Researcher: Which surface of the target does the binder cover?

Modeller: Mostly a helical face of an antirestriction protein from Pantoea. Tyrosine, phenylalanine, leucine and tryptophan side chains give it greasy ground, while an arginine and several acidic residues add charge. The binder is a nanobody, reaching that face with its three CDR loops and a little framework.

Researcher: Here are the two sequences, each numbered straight along its chain.
Target: MQEMNQARFAEGDARMSFLPMLFSSDFLRSEVNVYHYAERFLEGYKGGFWEFVQLPNGGGFMQPPGKEYRFQNPENWTDMIVSAEAAGIILTALVLNHRSWMHSHHDQEELCAHFCERYEQLMVYADTHTEGGAVFRALD
Starting nanobody: QVQLQESGGGLVQAGGSLRLSCAASGSIRRANFMGWYRQAPGKQREFVAISSLLYKEYAGSVKGRFTISRDNAKNTVYLQMNSLEPEDTAVYYCNVLRRSSNYWGQGTQVTVSA

Structure prediction before any mutation:
Amino acid sequence: MQEMNQARFAEGDARMSFLPMLFSSDFLRSEVNVYHYAERFLEGYKGGFWEFVQLPNGGGFMQPPGKEYRFQNPENWTDMIVSAEAAGIILTALVLNHRSWMHSHHDQEELCAHFCERYEQLMVYADTHTEGGAVFRALD
Amino acid sequence: QVQLQESGGGLVQAGGSLRLSCAASGSIRRANFMGWYRQAPGKQREFVAISSLLYKEYAGSVKGRFTISRDNAKNTVYLQMNSLEPEDTAVYYCNVLRRSSNYWGQGTQVTVSA
């Protein structure tokens, strides 16, 4: 079996089960947080149809509609143009990271472990991505 | 897998400042969160500060006096401690969470004299 380093859009049944796969039982709040971060960090974001992207190593990310976005976070001096895919990786990583702390802080060990695993899977994918440098700068 | 080494502890008078450093052997960019805890003699280890990608949180007793920060290029996390009080006397431990595992340093002693 050849390992393919390609993400795939979830379709049909995979799309219906994507959010629980990514965020476990915390998927409603986590999904909302992804949209809130899009509003906060993506200039000109106005909603729309998001793609759910499955990773070859497990897990996934949510990708905003469109082709590219200006990602701006003054707190870490980030101001750059990234593809919608890279934006999605960044936003999903931020939610996975924040929610892992919230679960740890509230002694929800199984949820914390789940979010940590999904975060690591996404970071491994980002390491091989052509925009990996931009992704990691945004997460700095 | 991740080794942590704290430094910067010592003896300081009340009202003084110290900056603790925690150098990591592995990349901290993949750490889910990093933090500082402390343990005074005869007490349980207690939370001091945590830093994640967008979020910092402090124990109520140190909020406004302590600041956590990180330098990913140097694989280092810091705790700036200002307006120190004798009640801050403790061994301070660096903590990193990565891949569901907690990593701890050996600790650095902070002693605040009246």
């Amino acid at each position: 079996m050849q390992e393919m380093n390609q993400a795939r859009f979830a379709e049909g049944d995979a799309r219906m089960s994507f959010l629980p796969m990514l965020f476990s039982s915390d998927f409603l709040r986590s999904e909302v947080n992804v949209y809130h971060y899009a509003e906060r960090f993506l200039e000109g974001y106005k909603g729309g149809f998001w793609e759910f992207v499955q990773l070859p190593n497990g897990g996934g990310f949510m990708q905003p509609p469109g082709k590219e976005y200006r990602f701006q976070n003054p707190e870490n001096w980030t101001d750059m143009i990234v593809s919608a895919e890279a934006a999605g990786i960044i936003l999903t990583a931020l939610v996975l990271n924040h929610r892992s702390w919230m679960h740890s802080h509230h002694d929800q060990e199984e949820l914390c472990a789940h979010f940590c695993e999904r975060y690591e899977q996404l970071m491994v994918y980002a390491d091989t991505h052509t925009e990996g440098g931009a992704v990691f700068r945004a997460l700095d | 897998q991740v080794q942590l080494q704290e430094s910067g502890g010592g003896l300081v008078q009340a009202g003084g400042s110290l900056r603790l450093s925690c150098a990591a052997s592995g990349s901290i960019r993949r750490a889910n969160f990093m933090g500082w805890y402390r343990q005074a003699p005869g007490k349980q280890r207690e939370f001091v500060a945590i830093s994640s990608l967008l979020y910092k949180e402090y124990a109520g007793s140190v909020k406004g006096r302590f600041t956590i920060s990180r330098d990913n290029a140097k694989n280092t996390v810091y705790l700036q401690m200002n307006s120190l009080e004798p009640e801050d006397t403790a061994v301070y431990y660096c903590n990193v969470l990565r891949r569901s595992s907690n990593y701890w340093g050996q600790g650095t002693q902070v002693t605040v004299s009246a």
How firm is the evidence?

Modeller: Every structure here, and every gain, loss or tie, is a computed estimate, not a measurement. At the start, the nanobody's Leu53 and Leu54 pack among target residues Leu94, Tyr37 and Phe41, its Phe33 and Ile50 sit on Trp101, and its arginines face target acids Glu120, Asp127 and Asp140.

Researcher: The first trial pairs Phe33Leu in CDR1 with Ser52Lys in CDR2. What happens?

Modeller: The modelled interface deteriorates badly, so the start remains the running best. Phe33 had packed on the target's Trp101 and Ser104, and Ser52 had hydrogen-bonded to Asn97. With both changed, the model settles on no reliable placement. Losing an aromatic ring and adding a charge may both hurt, but the pair can't be separated.

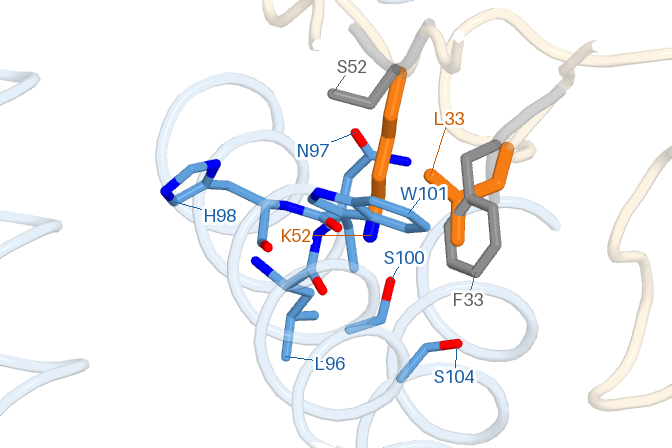
Phe33Leu and Ser52Lys laid onto the earlier pose, with old side chains gray, new ones orange and target residues such as Asn97, His98 and Trp101 blue. In every panel, a dashed line is a polar contact in that particular model; the discussion ignores those that don't recur across predictions.

Researcher: Next, position 33 alone, with a larger aromatic: Phe33Trp.

Modeller: Predicted affinity is essentially unchanged, and the start stays in place. Trp33 keeps Phe33's packing on Trp101 and Ser104 and adds Ser100 and Cys112. The extra contact earns nothing visible here, and the contacts don't say why.

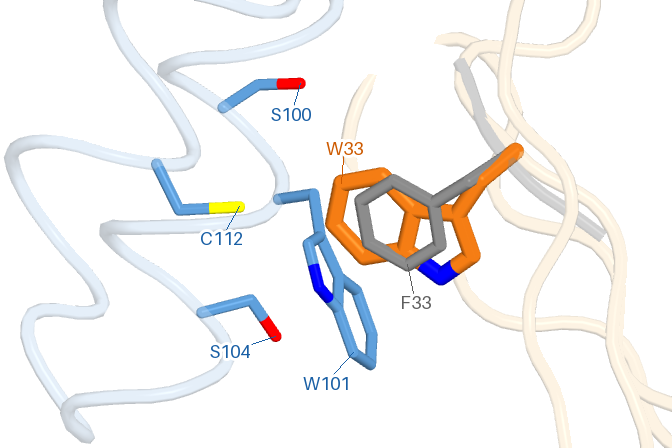
Phe33Trp beside target residues Ser100, Trp101, Ser104 and Cys112.

Researcher: Then Leu54Arg, in CDR2.

Modeller: Predicted affinity is lower, and the mutation is dropped. Leu54 had packed on the target's Tyr37, Phe41 and Leu94; Arg54 has no dependable modelled position. A likely reason is that a charged side chain suits that greasy patch poorly.

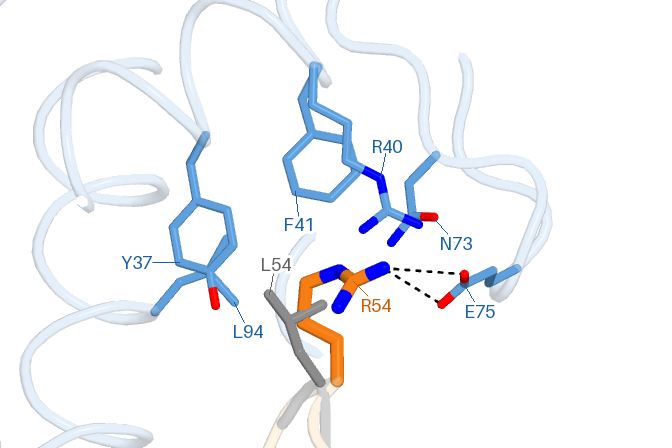
Leu54Arg near target residues Tyr37, Phe41 and Leu94.

Researcher: What about Arg99Lys, in CDR3?

Modeller: It makes no real difference to the modelled interface, so the running best is still the start. Both side chains lie against the target's Glu120. Both are also positively charged, which probably explains the tie.

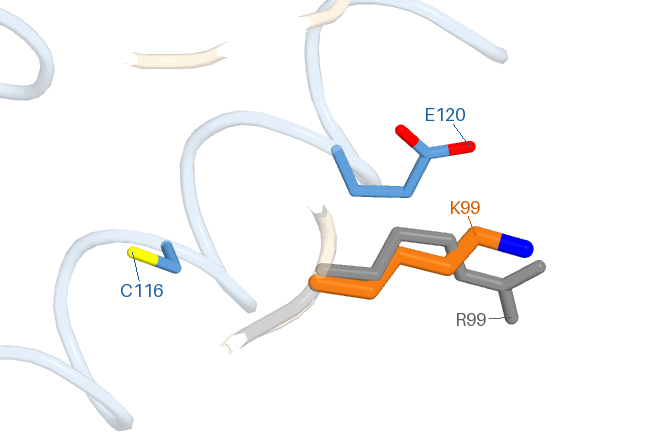
Arg99Lys beside target residues Cys116 and Glu120.

Researcher: And its CDR3 neighbour, Ser100Ile?

Modeller: The modelled interface deteriorates, and Ser100 stays. The serine had rested on the target's Ala113, whereas the isoleucine can't be placed with confidence. Its greater bulk may be awkward there, though without a clear pose that is only a guess.

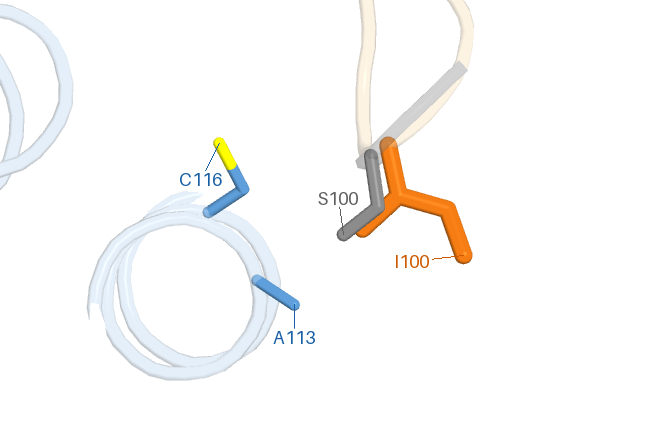
Ser100Ile near target residues Ala113 and Cys116.

Researcher: Back to CDR2, with Tyr55Met.

Modeller: Predicted affinity holds level, and the start is kept. Tyr55 packs on the target's His98; Met55 does too, and also reaches Trp101. Meanwhile the binder's Glu57 loses its hydrogen bond to Trp101, so gain and loss may roughly cancel.

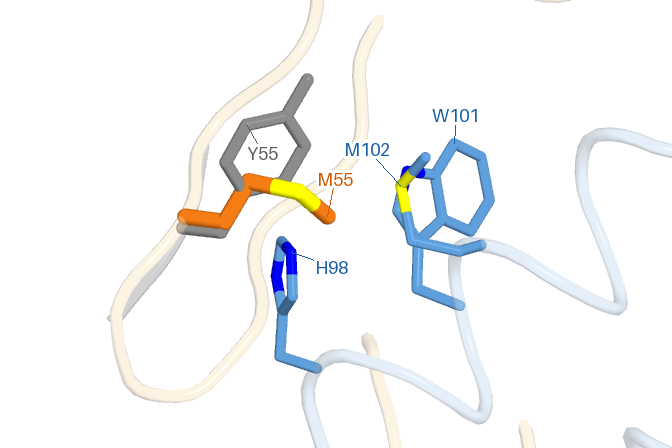
Tyr55Met near target residues His98, Trp101 and Met102.

Researcher: Same position, but an acid: Tyr55Glu.

Modeller: This time the modelled interface improves, and Tyr55Glu joins the running best. Glu55 still packs on the target's His98, and it gains a hydrogen bond to Tyr37 and a salt bridge with Arg40. Pairing opposite charges is the likeliest source of the gain. It comes even though Glu57's bond to Trp101 is lost.

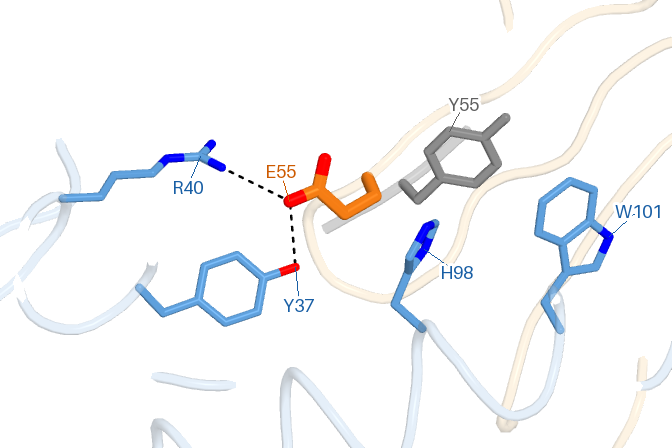
Tyr55Glu beside target residues Tyr37, Arg40, His98 and Trp101.

Researcher: On that new background, Phe33Val in CDR1 goes in together with Leu53Phe in CDR2.

Modeller: Predicted affinity is much lower, and neither mutation is kept. Phe33 had packed on the target's Trp101 and Ser104. Leu53 had packed on Leu94, Asn97 and Leu139, with its backbone hydrogen-bonded to Asn97. Neither replacement has a trustworthy position. Valine offers less surface to Trp101 and phenylalanine may crowd the leucine's site, but the trial can't apportion blame.

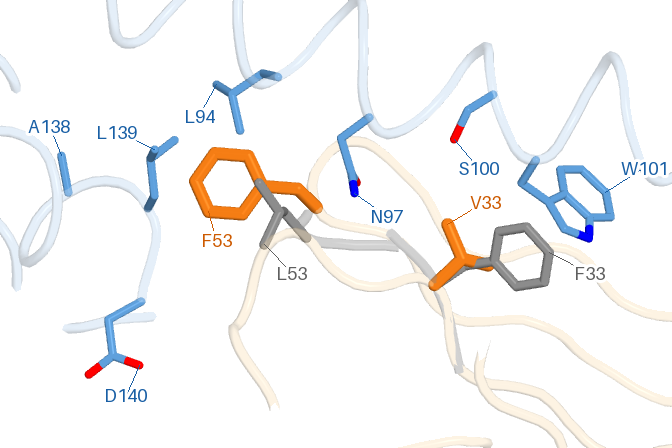
Phe33Val and Leu53Phe laid onto the earlier pose, near target residues Leu94, Asn97, Trp101 and Leu139.

Researcher: Arg29Lys, in CDR1?

Modeller: Nothing much changes in the modelled interface, and Arg29 remains. In the running best it only grazes the target's Phe136, and Lys29 makes no lasting contact. With so little at stake in this pose, a tie is unsurprising.

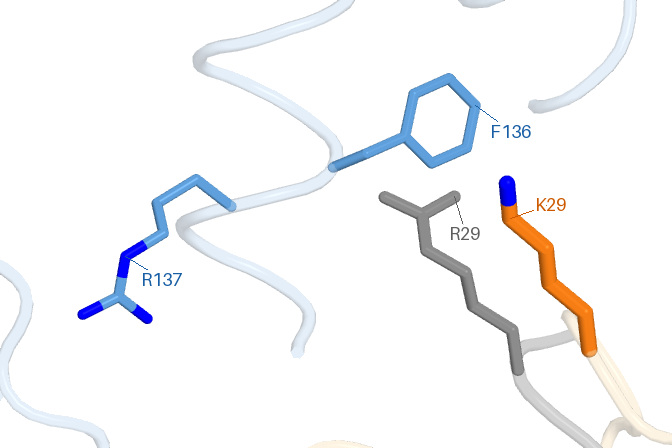
Arg29Lys near target residues Phe136 and Arg137.

Researcher: Now two CDR2 mutations at once, Ser52Leu and Leu54Ile.

Modeller: The modelled interface improves greatly, and both enter the running best beside Glu55. Ser52 had hydrogen-bonded to the target's His98; Leu52 instead packs on His98 and Trp101. Ile54 keeps the contacts with Phe41 and Leu94 and adds Tyr37. More nonpolar contact on aromatic ground probably helps, but which mutation matters more is unresolved.

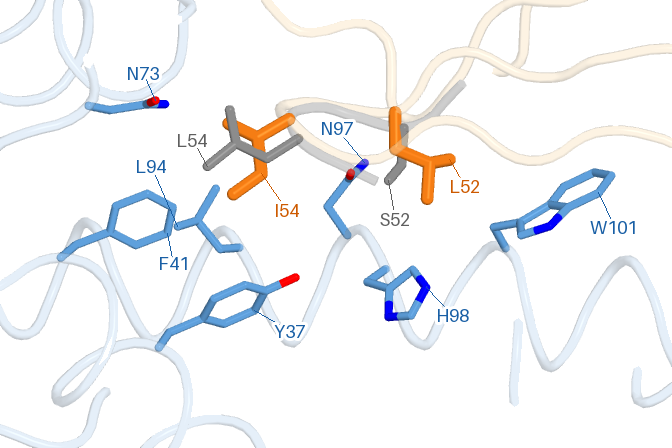
Ser52Leu and Leu54Ile beside target residues Tyr37, Phe41, Leu94, His98 and Trp101.

Researcher: From there, Leu53Ile with Ile54Arg, again both in CDR2.

Modeller: Predicted affinity falls sharply, and both are rejected. Ile53 reproduces every contact of Leu53, including the backbone hydrogen bond to the target's Asn97. Arg54 keeps Phe41 and Leu94 but trades Tyr37 for Asn73, and the binder's Glu55 loses His98. Suspicion falls on the charge at 54, as with Leu54Arg earlier, though the pair was never split.

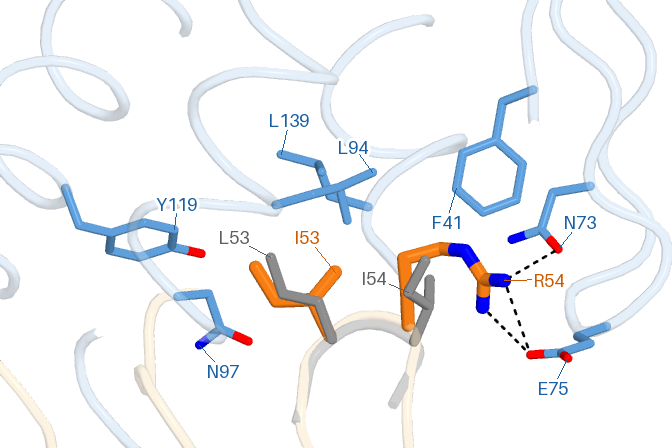
Leu53Ile and Ile54Arg near target residues Phe41, Asn73, Leu94, Asn97 and Tyr119.

Researcher: Next, Leu52Ser in CDR2 with Arg99Tyr in CDR3.

Modeller: The modelled interface deteriorates severely, so Leu52 and Arg99 stay. Ser52 returns to a hydrogen bond with the target's His98, giving up leucine's packing on His98 and Trp101. Tyr99 packs on Glu120 where Arg99 had formed a salt bridge. Lost nonpolar contact and a lost charge pair could each contribute.

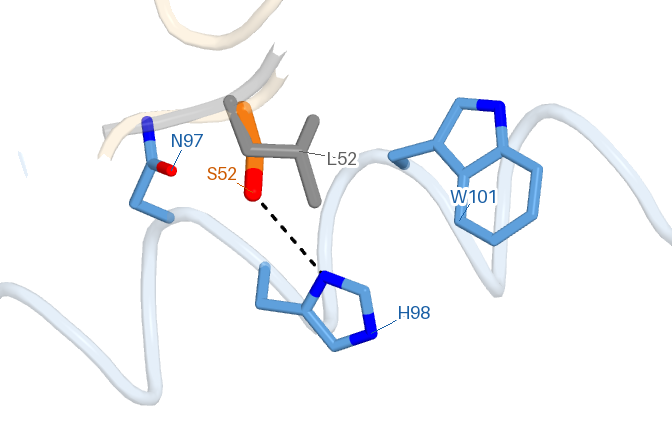
Leu52Ser near target residues Asn97, His98 and Trp101.

Researcher: Leu53Tyr in CDR2, plus Ser100Arg in CDR3?

Modeller: Predicted affinity is far lower, and the running best doesn't move. Tyr53 gains a hydrogen bond to the target's Tyr119 but loses Leu94 and the backbone bond to Asn97. Arg100 packs on Cys116 and Glu117, where Ser100 made only slight contact. Elsewhere, Glu55 leaves His98 and Arg99 loses its salt bridge with Glu120. The new contacts seem not to repay those losses, whichever mutation causes them.

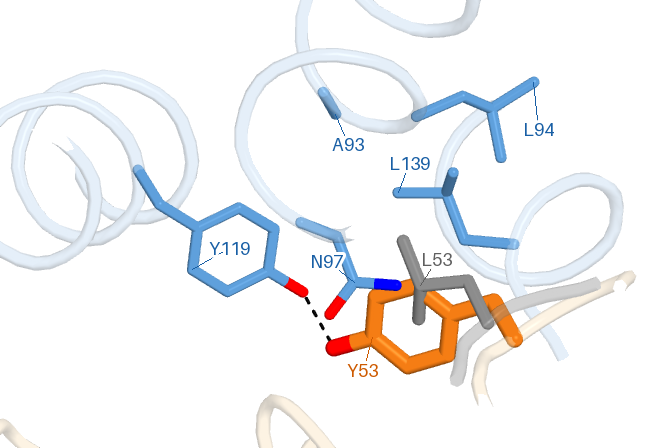
Leu53Tyr near target residues Leu94, Asn97, Tyr119 and Leu139.

Researcher: Glu55Met puts methionine at 55 again, now on the improved background.

Modeller: The modelled interface is worse for it, and Glu55 is retained. The salt bridge with the target's Arg40 and the hydrogen bond to Tyr37 disappear, as does the packing on His98. Met55 packs on Tyr37 and Leu94 instead. An uncharged side chain can't answer Arg40's charge, which probably accounts for the drop.

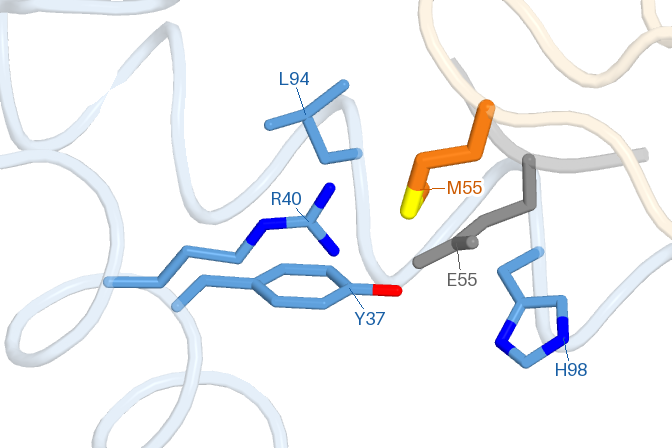
Glu55Met beside target residues Tyr37, Arg40, Leu94 and His98.

Researcher: And Phe33Trp once more, on this background?

Modeller: Now predicted affinity is higher, and Trp33 is carried forward. It packs on the target's Ser100, Trp101 and Ser104, one residue more than Phe33. Arg29 gains a salt bridge with Asp140, while Arg99 loses its own with Glu120. The larger aromatic surface may help, but the contacts don't show why it pays here and not on the original background.

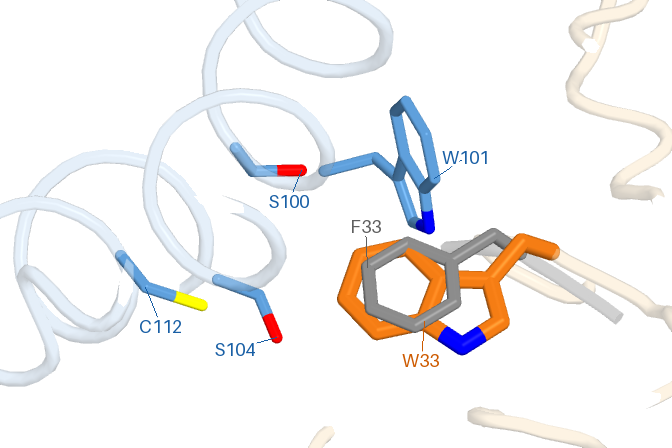
Phe33Trp on the later background, beside target residues Ser100, Trp101, Ser104 and Cys112.

Researcher: Then Ile50Pro, at the start of CDR2.

Modeller: The modelled interface deteriorates heavily, and Ile50 stays. Ile50 had packed on the target's Trp101; Pro50 holds no lasting contact, and the whole binder shifts. Arg30 picks up a salt bridge with Glu120, but Arg29 loses Asp140. Proline's rigidity may disturb the loop, though the shift makes any single cause hard to pin down.

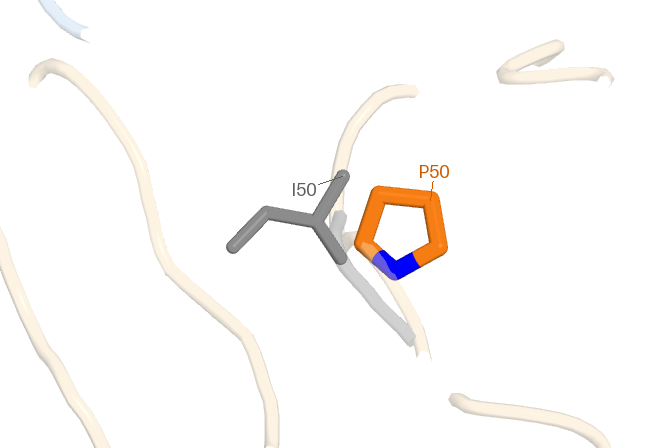
Ile50Pro with the old binder laid onto the new pose, where no target residue lies close enough to be drawn.

Researcher: Where does that leave the design?

Modeller: The overall best is the start plus Tyr55Glu, Ser52Leu, Leu54Ile and Phe33Trp, with a modelled interface much improved on the original.
Final nanobody: QVQLQESGGGLVQAGGSLRLSCAASGSIRRANWMGWYRQAPGKQREFVAISLLIEKEYAGSVKGRFTISRDNAKNTVYLQMNSLEPEDTAVYYCNVLRRSSNYWGQGTQVTVSA

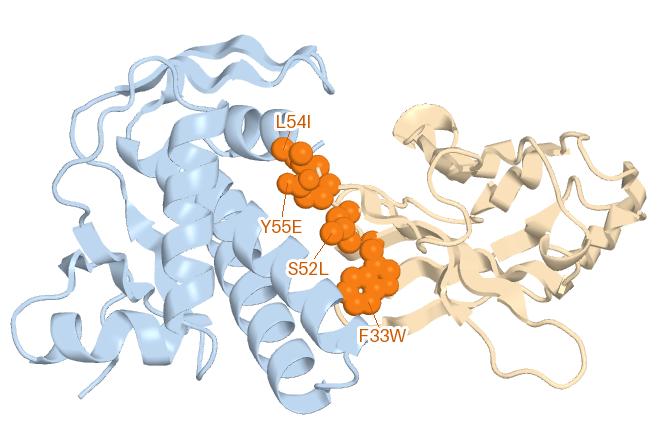
The whole final complex, target pale blue and binder pale orange, with the side chains that differ from the start as orange spheres.

Researcher: So what does this target want from a binder?

Modeller: The predictions favor a CDR2 that is mostly nonpolar, with one well-placed acid. Position 55 gives the clearest lesson: glutamate, facing the target's Arg40 and Tyr37, beats both tyrosine and methionine. Position 54 wants a nonpolar side chain against Tyr37, Phe41 and Leu94; arginine there is predicted to hurt alone and again in a pair. Leucine at 52 looks favorable over His98 and Trp101, but it was only ever tested alongside other mutations.

Leu53 is best left alone, with some doubt, because each replacement came with a partner. Ile50 should stay on Trp101, and proline should be avoided there. At 33, the predictions favor a large aromatic, with tryptophan's advantage depending on background; the smaller leucine and valine appeared only in losing pairs.

At the edges, Arg29 and Arg99 each tolerate lysine, at least on the backgrounds tried. Ser100 is better kept small: isoleucine is predicted to hurt, and arginine fared badly in a pair.